Client: My target is an Rrf2 family transcriptional regulator from Pseudomonadota: MRLTTFTDYTFRVLIYLGLHPDTLATVGELADCYDISRNHLTKVVHYLGQNGYIETLRGKGGGIKLALKPEVIQIGVLVRDTEKNSLLVECFSMEQCHCKIVPACRLTGILLEAQQAFFQVLDRYTLNDLIQDRTKLEALLTIKS

My starting design is a 63-residue minibinder: DEELIREAMKFLKKNKAARRLMQAMMEKLRKMMKNGASEKDIEKAEKDLRELMEHYAKKAKKQ

Modelled complex:
């Protein structure tokens, strides 16, 4: 299973904002910090705003910040949503399954169990768990210019 | 509290990601109560759930 670039960037944005929960950040700051294109970040910011993870303040002096506490943002919930179109196998959709041995297709069941185990691990963690070492993370994000 | 739930439901009806998060927090709280978590931890989880509902209610009223 491979996580998408969108999921990766979503977590990078959330980690940055979680380290500075009371400070507005701009898309430019995030782009510079992570060396990510503004176009990709705009899509991620739009997604996060639409789904209530961040607040957007428009105008000069505006920016974005977390709308939810880091301990409320569950990792497994976020990954399920950002990866909803990247299922482990196409056979999870029975209408699209072309398997000739469908009546005895145990592979689909085994792969579903593996996917469930993957999300069960992620469901144990929140954004707060990702930012616990704040001093080290802040040093890594700010020393470079 | 019925007003808060009614307002939050307006946002939740349109937002699968928000529904998924709300459901996960409710399930976390349910497991904590069943497994005998401390009163302090249960109160915090209840507060977090209420704050999330308030957040979604505000999102629904955004104009």
């Amino acid at each position: 299973m491979r996580l998408t670039t969108f999921t990766d960037y979503t977590f990078r944005v959330l980690i940055y904002l979680g380290l500075h929960p009371d400070t507005l950040a701009t898309v430019g700051e995030l782009a510079d910090c992570y060396d990510i294109s503004r176009n990709h970040l705009t899509k991620v910011v739009h997604y996060l705003g639409q789904n209530g993870y961040i607040e957007t303040l428009r105008g000069k002096g505006g920016g974005i910040k977390l709308a939810l506490k880091p301990e409320v943002i569950q990792i497994g919930v976020l990954v399920r949503d950002t990866e909803k179109n990247s299922l482990l196998v196409e056979c999870f959709s029975m209408e699209q399954c072309h398997c000739k041995i469908v009546p005895a297709c145990r592979l689909t069941g085994i792969l579903l169990e593996a996917q469930q185990a993957f999300f069960q691990v992620l469901d144990r963690y929140t954004l707060n768990d990702l930012i616990q070492d704040r001093t080290k993370l802040e040093a890594l994000l700010t020393i470079k210019s | 509290d019925e007003e808060l739930i009614r307002e939050a439901m307006k946002f939740l009806k349109k937002n699968k990601a928000a529904r998924r998060l709300m459901q996960a927090m409710m399930e976390k709280l349910r497991k904590m109560m069943k497994n005998g978590a401390s009163e302090k931890d249960i109160e915090k989880a209840e507060k977090d759930l209420r704050e999330l509902m308030e957040h979604y209610a505000k999102k629904a009223k955004k104009q």

How does it sit?

Consultant: The structures, and every effect on binding, are computed judgments from a model's assessment of the interface, not measurements. The binder mainly uses helices 2 and 3. On helix 2, A17 lies against target N51 and D81, R20 forms a salt bridge with that aspartate, L21 meets target Q74 and V77, and M25 covers target V72. On helix 3, D48 and E51 pair with target K69, and K44 with target E71. L52 and H55 rest on target L68, and H55 hydrogen-bonds to the backbone of target G52. Helix 1 contributes F11, against target N51.

Client: What does A17I+Y56V do?

Consultant: Predicted affinity is far lower, and the mutant cannot be placed reliably. Both original residues border target N51, the tyrosine only lightly. Isoleucine and valine branch close to the backbone, which may fit these helical sites poorly, but either substitution could be responsible.

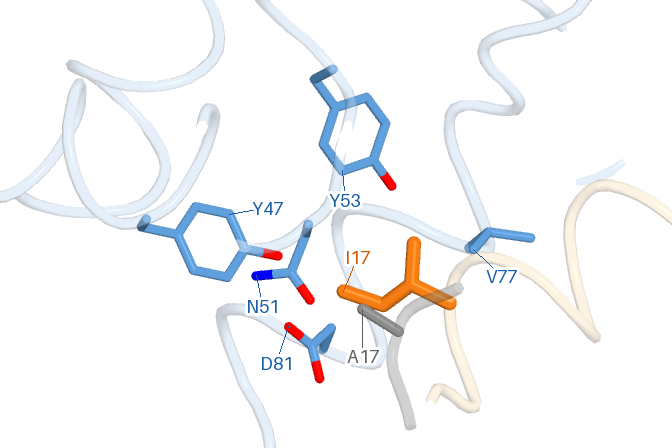
A17I beside target Y47, N51, Y53, V77 and D81, with the old side chain gray, the new one orange and target residues blue. The close-ups each come from a single predicted structure, whose polar contacts are dashed; the description keeps to bonds found in a majority of the models.

Client: And A24Y+H55F?

Consultant: This also has far lower predicted affinity, with no dependable binding geometry. A24, on helix 2, just grazes target Q74 and V77, so tyrosine may lack room. Phenylalanine at 55 remains aromatic but cannot make histidine's hydrogen bond to target G52.

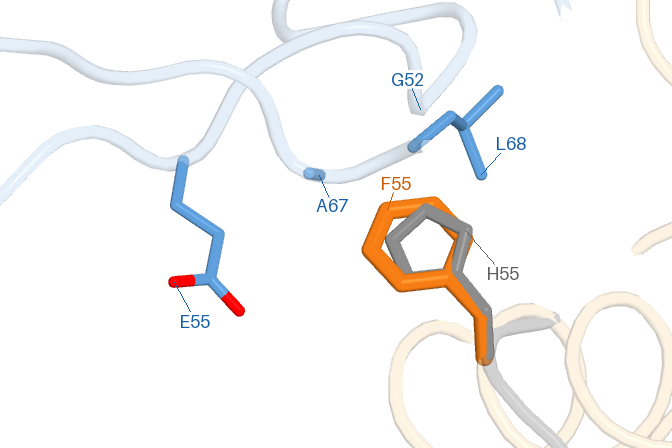
H55F, laid onto the earlier design's pose, near target G52, E55, A67 and L68.

Client: How about E2P+K34R?

Consultant: Predicted affinity is about the same. These positions, on helices 1 and 2, make no lasting target contact before or after. The starting sequence remains the working design.

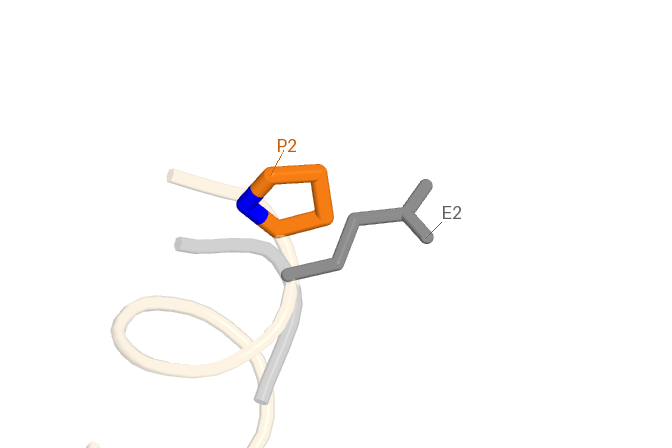
E2P, with no target residue close enough to draw.

Client: What happens with A17P+H55F?

Consultant: The predicted affinity is much lower, and the binder's placement is uncertain. Again position 55 gives up its hydrogen-bond donor. Proline also removes a backbone NH and may distort helix 2 beside target N51, so phenylalanine cannot take the blame alone.

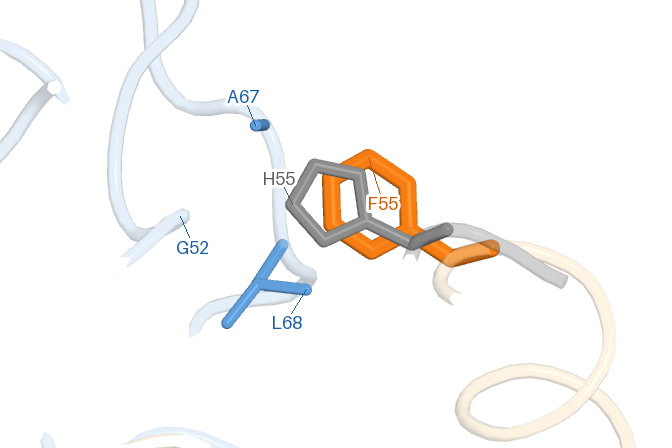
H55F with target G52, A67 and L68.

Client: What about R20D+K44N?

Consultant: It leaves predicted affinity essentially unchanged. The salt bridges to target D81 and E71 both disappear, D20 only brushes target V77, and A17 loses its contact with target D81. I infer that those bridges contribute little, as is common for charge pairs exposed to water.

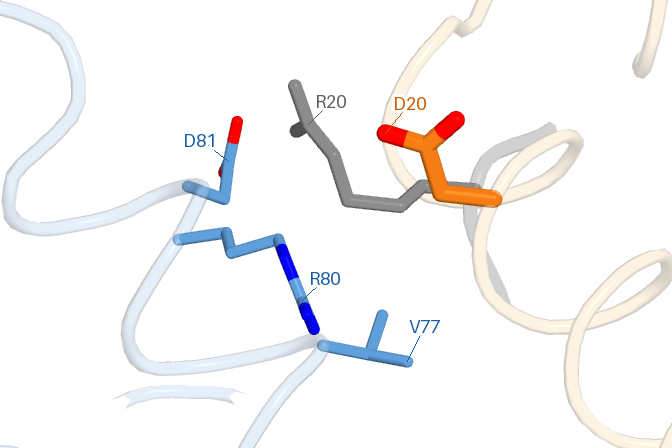
R20D near target V77, R80 and D81.

Client: And R20Y+K44E, at the same positions?

Consultant: Here predicted affinity is lower, and no reliable arrangement emerges. Losing the bridges seems an insufficient explanation, since the previous mutant loses them too. The tyrosine ring may fit awkwardly, or the new glutamate may repel target E71.

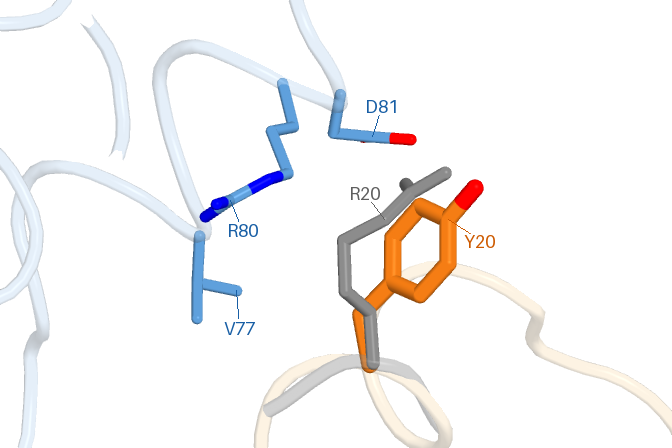
R20Y near target V77, R80 and D81.

Client: How does N15Y+R20Q fare?

Consultant: There is no real change in predicted affinity. In the loop before helix 2, Y15 leans on target Q50, which asparagine only skims, while Q20 gives up the bridge to target D81. L21 gains contact with target Y53, and Y56 bonds to the backbone of target N51. Added contacts need not bring a net gain.

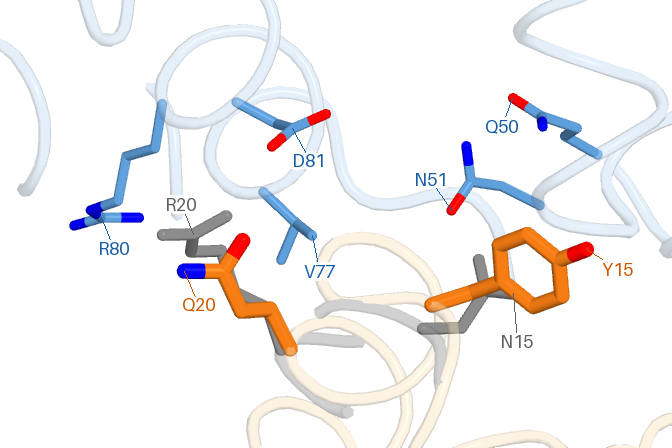
R20Q and N15Y with target Q50, N51, V77, R80 and D81.

Client: What comes of L21M+E51A?

Consultant: Lower predicted affinity, without a trustworthy structure to inspect. Flexible methionine may sit less snugly than leucine against target Q74 and V77, and alanine cannot keep the salt bridge to target K69. Either could matter.

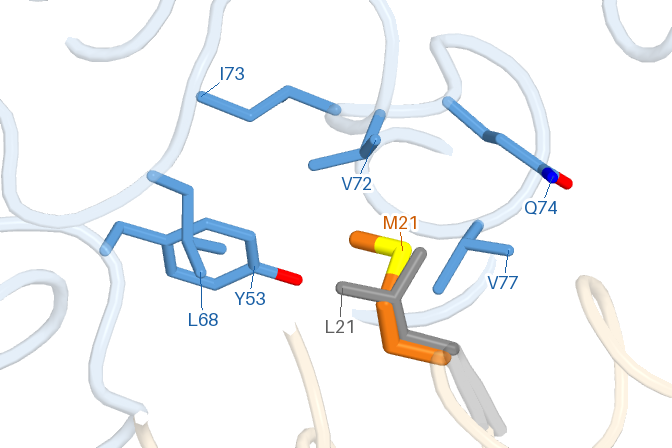
L21M among target Y53, L68, V72, I73, Q74 and V77.

Client: And A24R+L52F?

Consultant: Predicted affinity falls far lower, and the binding mode is unresolved. Both side chains grow, one beside target Q74 and V77, the other against target L68. Crowding that holds the helices off the surface is a plausible cause.

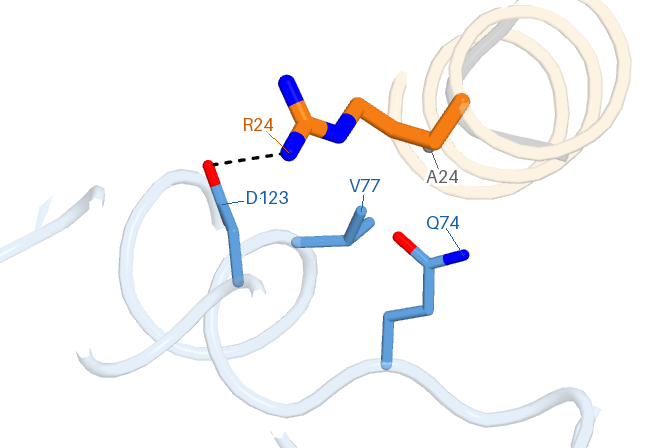
A24R with target Q74, V77 and D123.

Client: What does K16G+K59R give?

Consultant: Predicted affinity is far higher, and this becomes the working design. On helix 3, K59 hardly reaches target G49 and G52, whereas R59 hydrogen-bonds to the backbone of target G49 and I54. Arginine's broad, flat end carries several donors, well suited to spanning carbonyls.

At the start of helix 2, G16 lightly meets target N51 and D81, where lysine has no stable contact. The backbones of A17 and A18 now bond to target N51, and A17 reaches target Y47. Glycine may let the helix settle closer, though the two substitutions cannot be credited separately.

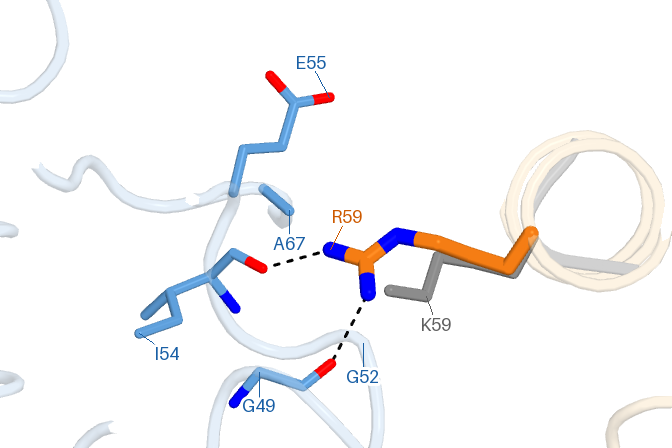
K59R with target G49, G52, I54, E55 and A67.

Client: From there, what about L21Y+D48N?

Consultant: Its predicted affinity is much lower, with no convincing placement. In the working design L21 nestles among target Y53, Q74 and V77, a space that may be too tight for tyrosine. Asparagine at 48 also removes a charge that pairs with target K69.

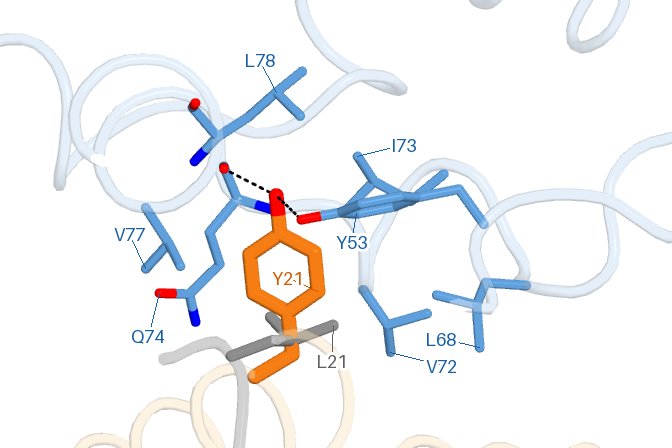
L21Y among target Y53, L68, V72, Q74, V77 and L78.

Client: And N15Q+M25Q?

Consultant: Predicted affinity is lower. Q15 has no persistent contact, and Q25 only skims target V72, probably covering that nonpolar side chain less well than methionine. F11 leaves target N51, and A17 loses both its bond there and its contact with target Y47. New contacts from H55, Y56 and R59 apparently do not compensate.

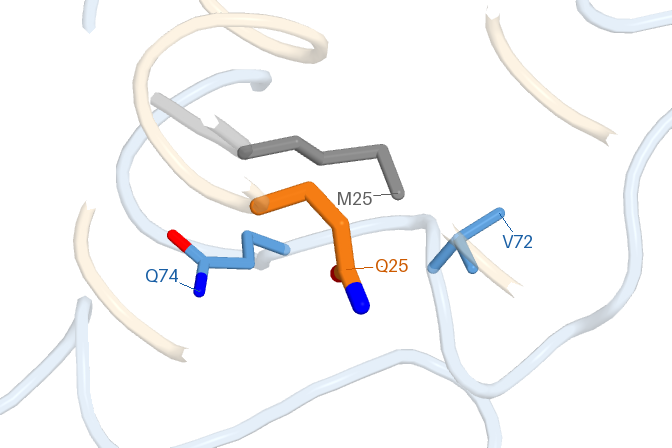
M25Q beside target V72 and Q74.

Client: How does M25V+H55Y compare?

Consultant: It comes out far lower in predicted affinity. The shorter valine scarcely reaches target V72. Y55 spreads across target G52, E55, A67 and L68 but loses histidine's hydrogen bond, and the backbone bonds from A17 and A18 to target N51 vanish too. The larger ring may shift the binder, although valine could contribute.

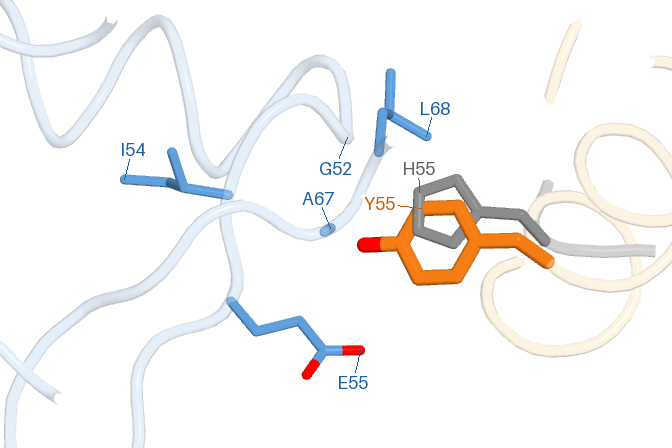
H55Y with target G52, I54, E55, A67 and L68.

Client: What about A17L+M25H?

Consultant: Predicted affinity is higher, making this the working design. L17 keeps alanine's contacts and extends to target Y53, V77 and L78, apparently filling a hydrophobic hollow. Leucine branches farther from the backbone than isoleucine and, unlike proline, keeps its NH. That may explain the contrast, though those mutants differ elsewhere too.

H25 stays against target V72 and adds a hydrogen bond to its backbone. A18 and Y56 gain contacts with target N51, and H55 with target A67. Either substitution, or both, may supply the gain.

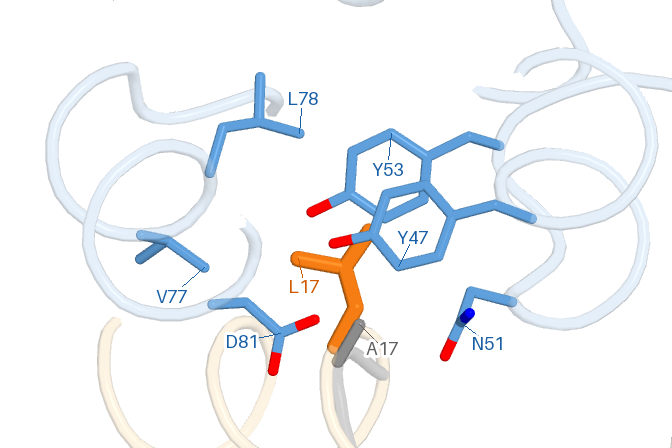
A17L among target Y47, N51, Y53, V77, L78 and D81.

Client: And F11T+A18S?

Consultant: That mutant has lower predicted affinity. Threonine loses phenylalanine's contact with target N51, whereas serine preserves what alanine does there. R59 also trades its bond to target I54 for one to target Q50. The missing ring is a reasonable suspect, but serine is not cleared.

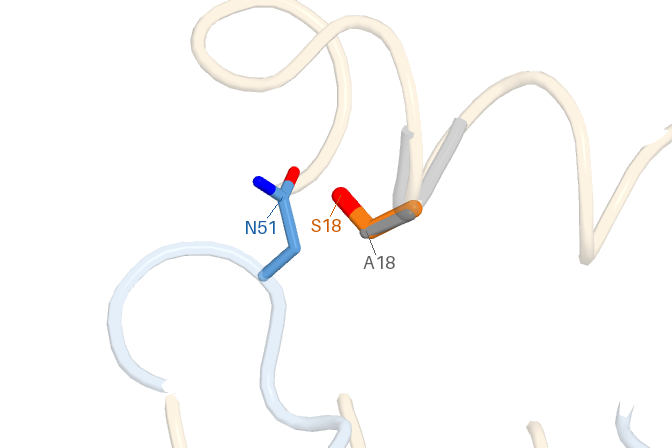
A18S beside target N51.

Client: What does E7L+K62Q do?

Consultant: Predicted affinity stays about level. Neither position, on helices 1 and 3 respectively, engages the target steadily with either side chain.

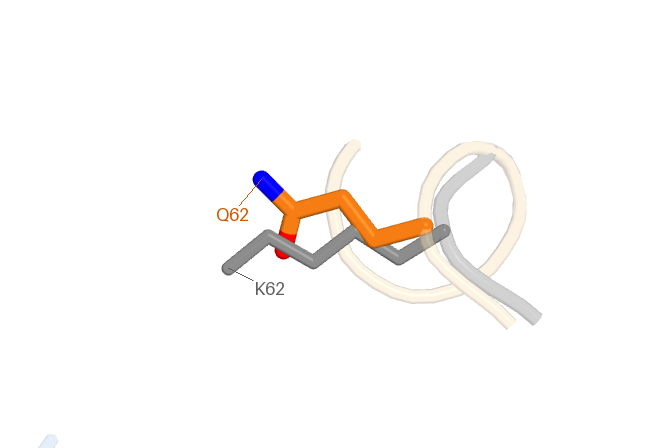
K62Q, with no target residue near enough to show.

Client: How about N35A+K40A?

Consultant: Again, predicted affinity is much the same. These sites on helices 2 and 3 stay out of the interface, and the working design is kept.

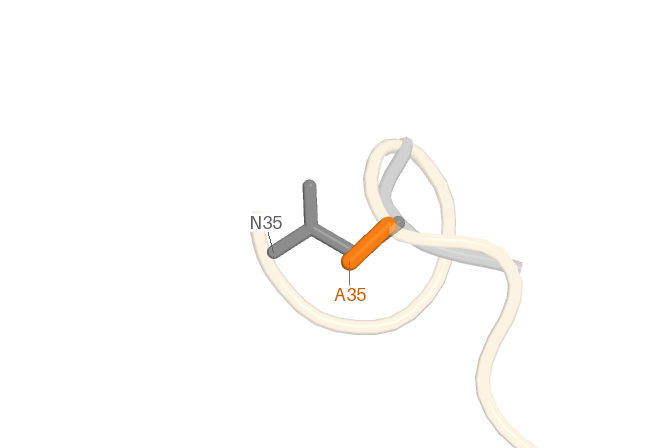
N35A, with no target residue within drawing range.

Client: What happens with A18G+D48E?

Consultant: The result is lower predicted affinity. G18 keeps the backbone bond to target N51 but lacks the methyl group that rests against it, and glycine may loosen the helix. E48 still touches target V72 but no longer pairs with target K69, suggesting that reach matters as well as charge.

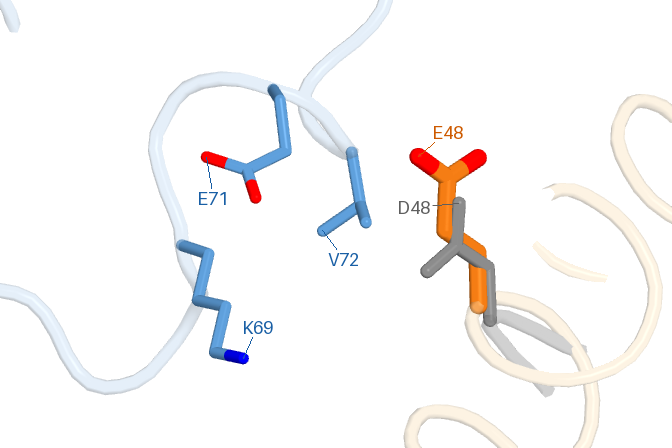
D48E with target K69, E71 and V72.

Client: And G16R+R20Q?

Consultant: Predicted affinity is roughly unchanged. Q20 loses the salt bridge to target D81 and R16 takes it over, while also lying against the like-charged target K84. These effects may cancel, and glycine at 16 appears dispensable in this combination.

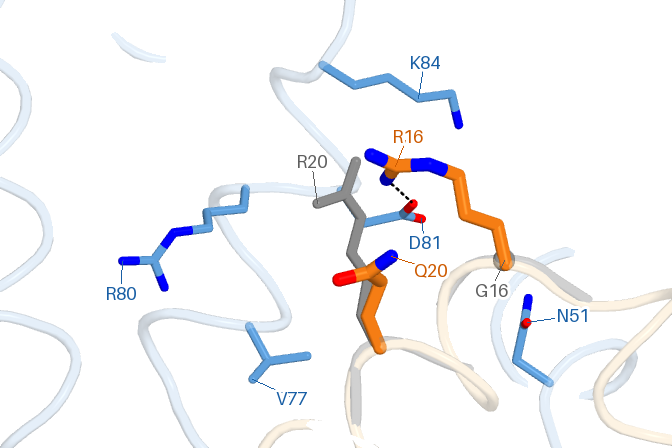
G16R and R20Q with target N51, V77, R80, D81 and K84.

Client: Which design is best overall?

Consultant: The one carrying K16G+A17L+M25H+K59R. Its predicted affinity is far higher than the starting design's, and its interface is modelled with confidence.

Its sequence is: DEELIREAMKFLKKNGLARRLMQAHMEKLRKMMKNGASEKDIEKAEKDLRELMEHYAKRAKKQ

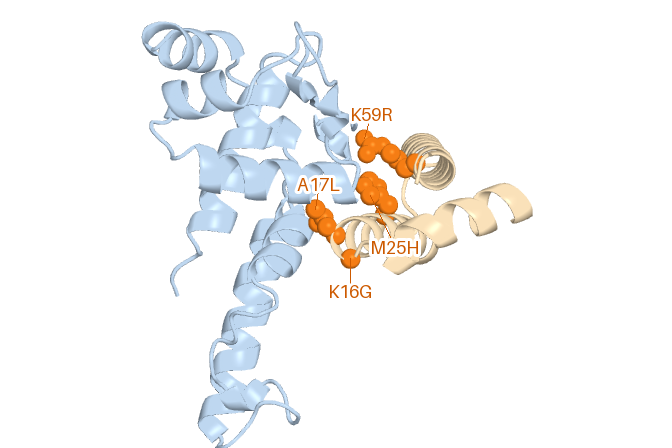
The whole final complex, with the target pale blue, the binder pale orange and side chains that differ from the start as orange spheres.

Client: So what does this target want from a binder?

Consultant: The predictions favor closely fitted nonpolar side chains flanked by hydrogen bonds involving backbone atoms. Because the substitutions come in pairs, each preference is an inference.

On helix 2, they favor leucine at 17 for the hollow around target Y53, V77 and L78, with another leucine at 21. Alanine suits 18, where the backbone joins that of 17 in bonding to target N51, and F11 supports that site from helix 1. Histidine at 25 both covers target V72 and bonds to it.

On helix 3, they favor H55, Y56 and R59 as donors to the target backbone between G49 and I54, leucine at 52 against target L68, and D48 and E51 facing target K69.

The salt bridges from binder positions 20 and 44 look optional, and sites away from the interface tolerate the changes tried. What the predictions discourage is extra bulk at 21, 24 or 52, phenylalanine or tyrosine at 55, isoleucine or proline at 17, glutamine or valine at 25, and changes that loosen the contacts around target N51 and K69.